Q: The target is a siderophore-interacting protein from Taibaiella: MPSVPKWIGNVMESVFSGSFTPVTVDTVSLPDEGLKQVRFKGNFSKSNISFVPGQKIEFRVSDTDYRHYTPAYFNKEEGICDVLFYLHDQGPGSRWAAALKAGDETKLMGPGGRMRLDRQAAMHVVYGDETSLGLFQGMAHEAAHLKVPYFCIAEMDAAHQHWGHLVPAAIHAVEKHTAFKAYNAKNLLQQWLQDYKEPKEQIAFYLSGNARAIQEFRKALFSQGFKSSQVQADPYWSEGKHGL

The starting minibinder is: DFDFFDDPDFQELFDFLDNNIPFNPGRYADALSKQLGISDDDEREFLRKFRRTGSRTNKDFFKAFTSFFPGLQDPIRALLRFMRDRFFEFGLR

A: All structures and effects discussed here come from structure prediction, with no binding measured.

Q: Does the candidate with binder mutations L36W, A78W and L79Y retain, exceed or fall short of the starting design's binding?

A: It is predicted to fall far short. The binder's Leu36 and Leu79 originally rest against the target's Trp7, with Leu79 also meeting Ile8 and Val11, while Ala78 grazes Ile8. The candidate cannot be placed reliably on the target. Three larger side chains may overcrowd this hydrophobic patch.

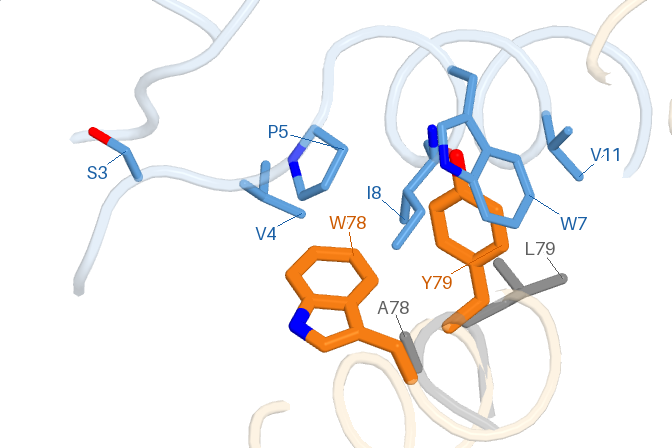
L79Y and A78W overlaid on the earlier pose near the target's Trp7, Ile8 and Val11, with old side chains gray, new ones orange and target residues blue. The close-ups each come from a single predicted structure, whose polar contacts are dashed; a bond that most other predictions lack is treated as absent in the text.

Q: Before I order L32H, R86F and F90L together, do they hurt binding?

A: Yes, predicted binding suffers. His32 still touches the target's Val11. Phe86 finds new neighbors in the target's Met1, Met12 and Tyr66, but gives up Arg86's salt bridge to Glu58. Leu90 covers less of the target than Phe90, losing Ile57 and His68 among others. Either loss could matter.

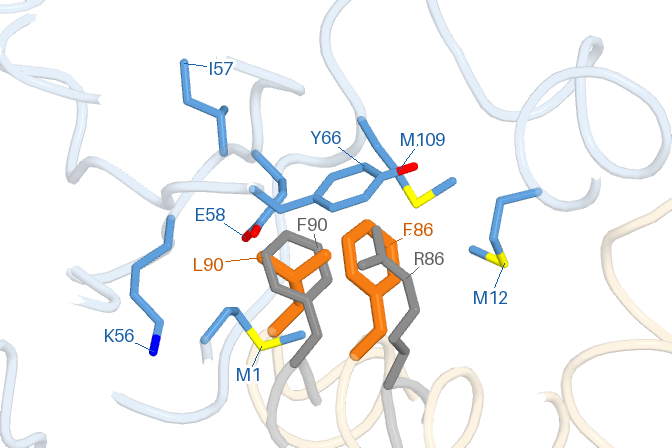
R86F and F90L beside the target's Met12, Lys56, Glu58 and Met109.

Q: Would the binder bind better or worse after I21F, Y28L and L32Q?

A: Much worse, according to the prediction. Ile21, Tyr28 and Leu32 sit against Phe16, Val15 and Val11, respectively, on a target helix. Their replacements only skim it. A smaller side chain at 28 and a polar one at 32 plausibly loosen the hydrophobic fit, despite new contacts elsewhere.

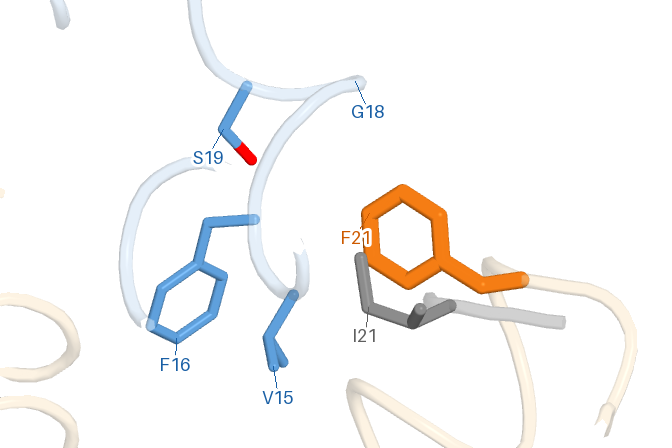
I21F near the target's Val15, Phe16 and Gly18.

Q: Do L32E, F90L and L92Y bring about stronger binding?

A: No, predicted binding weakens sharply, and no dependable pose emerges. L32E puts a charge where leucine met the target's nonpolar Val11, and F90L removes the ring lying across Lys56, Glu58 and Met109. Both seem costly. The binder's Leu92 had no consistent contact to lose.

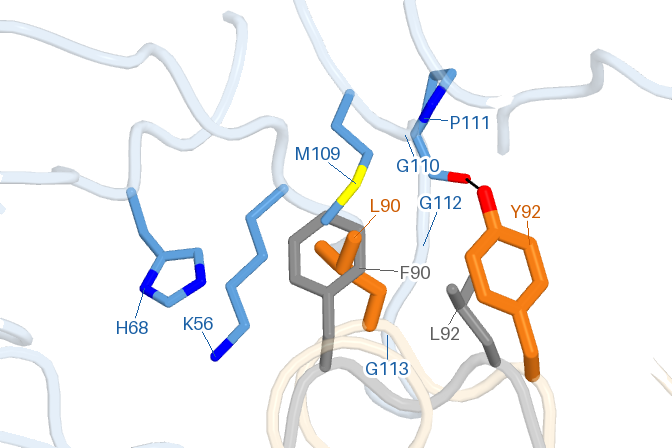
F90L and L92Y with the target's Lys56, His68 and Met109.

Q: After I21Y alone, how well does it bind?

A: Probably better than before. Like isoleucine, tyrosine in this binder loop leans on the target's Phe16, but its hydroxyl is also predicted to hydrogen-bond to Ser19. The binder's Phe87 picks up the target's Met12 as well. A ring with a polar tip appears to suit this spot, and this candidate becomes the working design.

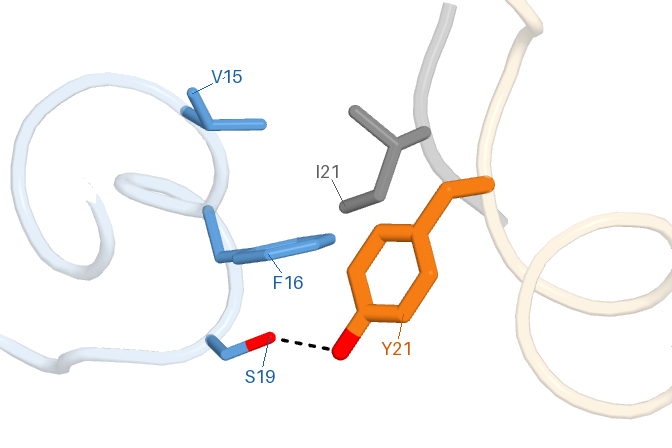
I21Y beside the target's Val15, Phe16 and Ser19.

Q: How do R27K, Q35E and L79F compare with the working design?

A: They are predicted to exceed its binding by a wide margin. Lys27 settles against the target's Val15, which arginine only brushed. Glu35 keeps glutamine's contacts with the target's Trp7, Asn10 and Val11, including the Asn10 hydrogen bond. Phe79 preserves leucine's contacts and extends to Met12, while the binder's Ala31 now meets the target's Val11. Fuller coverage of that helix may explain the gain. All three mutations carry forward.

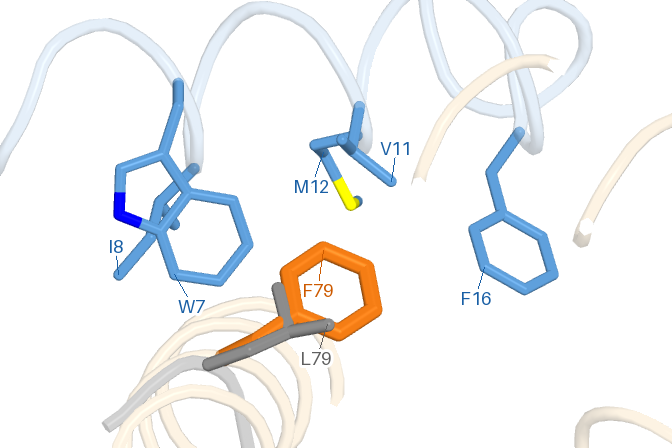
L79F among the target's Trp7, Ile8, Val11 and Met12.

Q: Does A78G hurt binding?

A: No, it is essentially neutral in the prediction. Alanine and glycine alike make only glancing contact with the target's Ile8, so the methyl group seems to contribute little. The working design keeps Ala78.

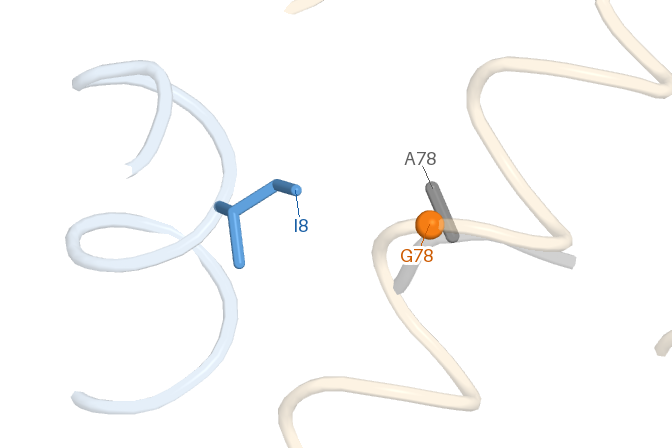
A78G next to the target's Ile8.

Q: Would binding be better or worse after F79L?

A: Worse, the prediction suggests. Leucine still meets the target's Trp7, Ile8 and Val11 but no longer reaches Met12, and the binder's Ala31 loses Val11. This reversal isolates position 79, supporting the idea that phenylalanine fills the space better and accounts for some of the earlier gain.

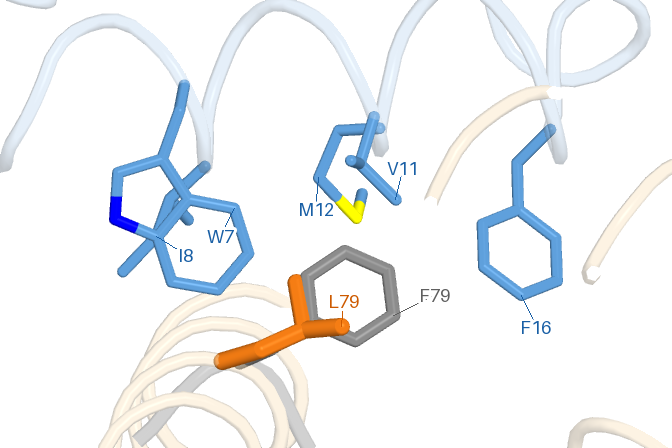
F79L facing the target's Trp7, Ile8, Val11 and Met12.

Q: Do L17I, E35D and F90W strengthen binding?

A: No, it is expected to weaken greatly. Ile17 keeps leucine's contact with the target's Phe16. The shorter Asp35 holds the Asn10 hydrogen bond but loses Val11. Trp90 loses the target's Met109, Gly110 and Gly112, and neighboring binder residue Glu89 loses its bonds to Lys56 and Gly113. Tryptophan may be too bulky here, though it is not tested alone.

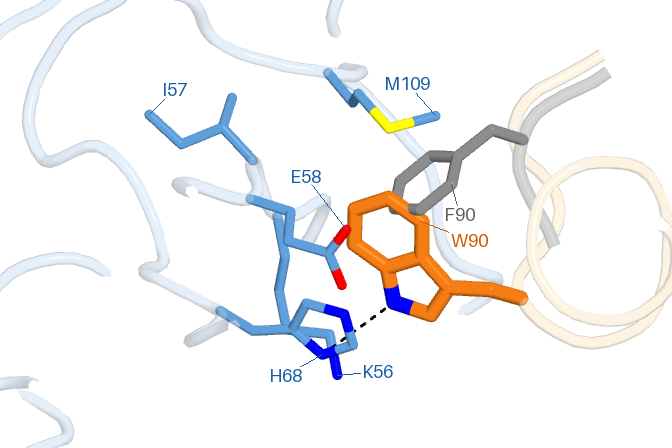
F90W by the target's Lys56, Glu58, His68 and Met109, with the old binder overlaid on the new pose.

Q: How well does it bind after Y28E, L32M and F82V?

A: Probably far less well, going by the prediction. Glu28 keeps the target's Val15 but loses tyrosine's contact with Phe16, while Met32 meets Val11 as leucine did. Val82, in the binder's last helix, touches the target's Val4 and Ile8 but misses Met12 and Tyr66. Removing two aromatic rings likely leaves hydrophobic surface poorly covered.

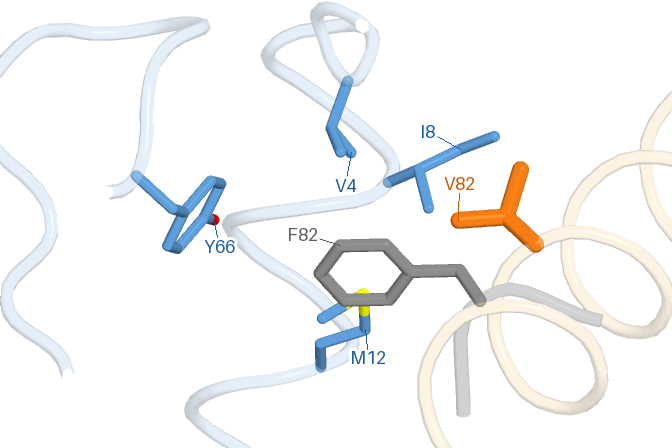
F82V with the target's Val4, Ile8, Met12 and Tyr66.

Q: With L17T, Y28H and E35D, is binding retained, exceeded or reduced?

A: Greatly reduced, in the prediction. Thr17 stays against the target's Phe16. His28 gains a hydrogen bond to Ser14 but loses Phe16. Asp35 reaches only Trp7, giving up Asn10 and Val11. Smaller side chains seem to cover the target helix less well, though the blame cannot be divided.

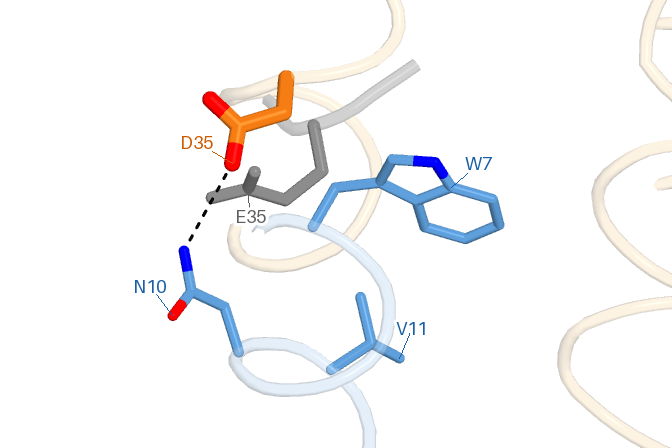
E35D near the target's Trp7, Asn10 and Val11.

Q: Before I order F82M, will it harm binding?

A: Yes, the predicted loss is large. Methionine keeps the target's Val4 and Ile8 and adds Pro5, but, like valine, misses Met12 and Tyr66. The binder's Glu89 also loses its salt bridge to Lys56. Hydrophobicity alone looks insufficient at 82, where a broad, rigid ring can span the patch.

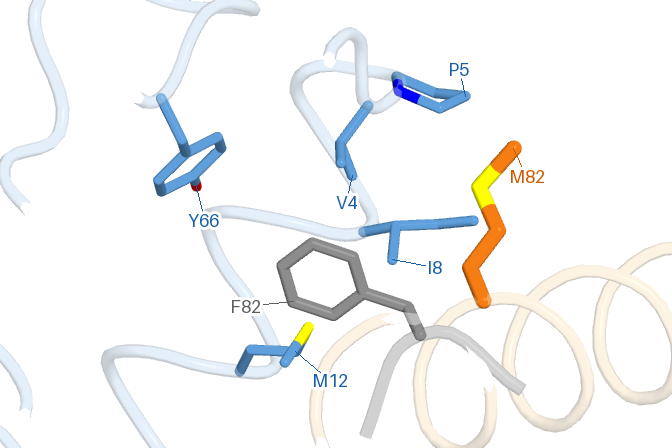
F82M among the target's Val4, Pro5, Ile8, Met12 and Tyr66.

Q: Would the binder bind better or worse after S33A, P75Q and G91F?

A: Better, as modelled. Position 33 has no lasting target contact before or after, and Gln75 touches the target's Trp7 as proline did. Phe91 reaches the target's Ser19 and Met109, where glycine had no regular contact, although the binder's Phe87 loses Met109. The added ring is a plausible cause, but no candidate isolates it. All three join the working design.

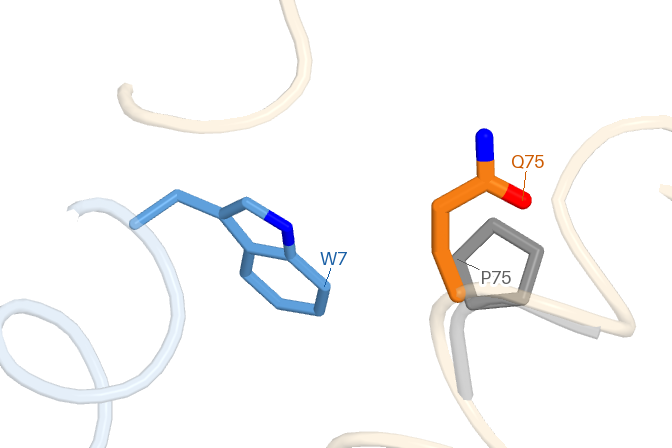
P75Q beside the target's Trp7.

Q: Do F79L, E89Q and R93Q give stronger binding?

A: No, computed binding drops steeply. Leu79 loses the target's Met12 and Phe16. Neutral Gln89 hydrogen-bonds to His68 in place of glutamate's Lys56 salt bridge and Gly113 backbone bond. The binder's Arg86 also loses its salt bridge to Glu58. Gln93 engages the target's Arg114 more closely than arginine did, apparently without making up the difference.

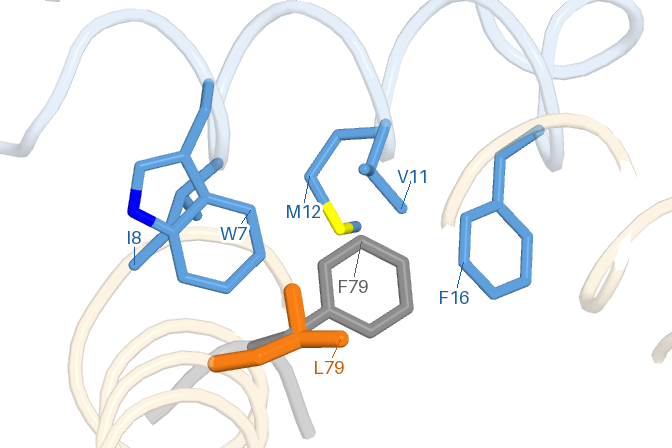
F79L with the target's Trp7, Val11, Met12 and Phe16.

Q: After F90L by itself, how well does it bind?

A: Probably less well, as modelled. Leucine keeps the target's Met109 and Gly112, and gains Lys56 and a backbone hydrogen bond to Gly113, but loses Ile57, Glu58, Gly110 and Pro111. A flat ring seems to fit better across these strands and the glycine-rich loop.

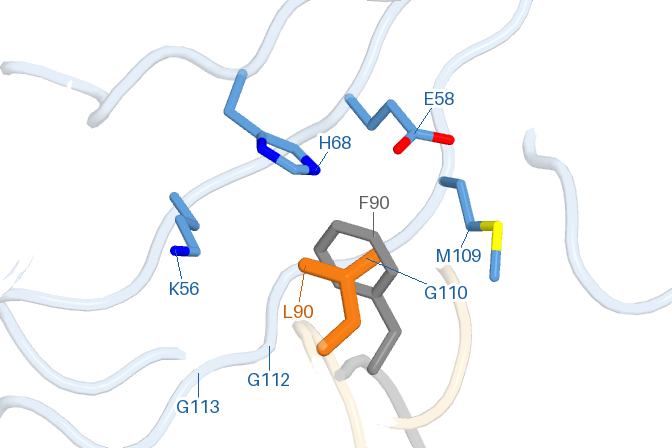
F90L near the target's Lys56, Glu58, Met109 and Gly113.

Q: Does E89D match, beat or trail the working design?

A: It trails far behind in predicted binding. Glu89 forms a salt bridge with the target's Lys56 and a backbone hydrogen bond with Gly113, whereas Asp89 holds no stable contact. The charge is unchanged, so the shorter reach is a likely cause. More distant contacts slip too, including that of the binder's Tyr28 with the target's Phe16.

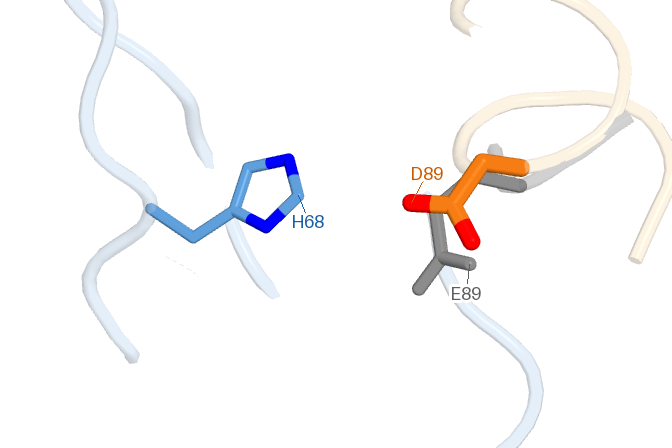
E89D near the target's His68, with the old binder overlaid on the new pose.

Q: Would N24D, A78Q and R86Q damage binding?

A: Yes, severely, by prediction. Loop position 24 makes no regular target contact either way, and Gln78 gains contact with the target's Pro5 and Ile8. Gln86 leaves Glu58 and Met109 for Met1 and Pro2, losing arginine's salt bridge. That loss is a reasonable suspect, since the R86F candidate shared it, but neither mutation appears alone.

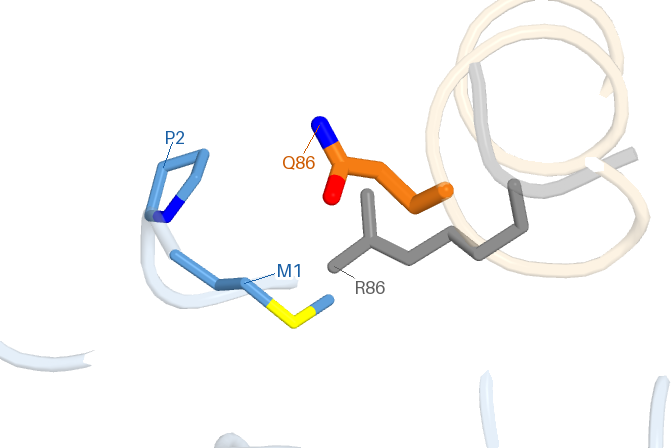
R86Q by the target's Met1 and Pro2, with the old binder overlaid on the new pose.

Q: Which design comes out best overall?

A: The one carrying I21Y, R27K, S33A, Q35E, P75Q, L79F and G91F. It is predicted to bind far better than the start, with a confidently modelled interface.

Its sequence is: DFDFFDDPDFQELFDFLDNNYPFNPGKYADALAKELGISDDDEREFLRKFRRTGSRTNKDFFKAFTSFFPGLQDQIRAFLRFMRDRFFEFFLR

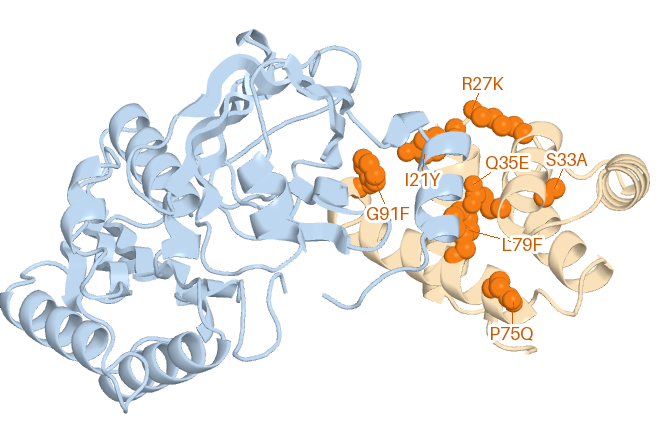
The final complex, with the target pale blue, the binder pale orange and side chains that differ from the start as orange spheres.

Q: What does this target want from a binder?

A: The predictions favor broad hydrophobic coverage of the target helix bearing Trp7, Ile8, Val11, Met12, Val15 and Phe16. Phenylalanines at binder positions 79 and 82 are well supported, as is tyrosine at 21, although its hydrogen bond to Ser19 is absent from the final model. Leu17, Tyr28, Leu32, Leu36 and Met83 extend that cover, and Glu35 bonds to the target's Asn10.

On the adjoining strands and loop, the predictions favor the binder's Phe90 over Met109 and its neighbors, with long charged side chains alongside: Glu89 for the target's Lys56 and, less certainly, Arg86 for Glu58. A ring at 91 may help.

They argue against trading the rings at 79, 82 or 90 for aliphatic side chains, or shortening Glu89. On evidence from combined mutations only, they also discourage polar residues at 32, aspartate at 35, tryptophan at 90, and enlarging 36, 78 and 79 all at once.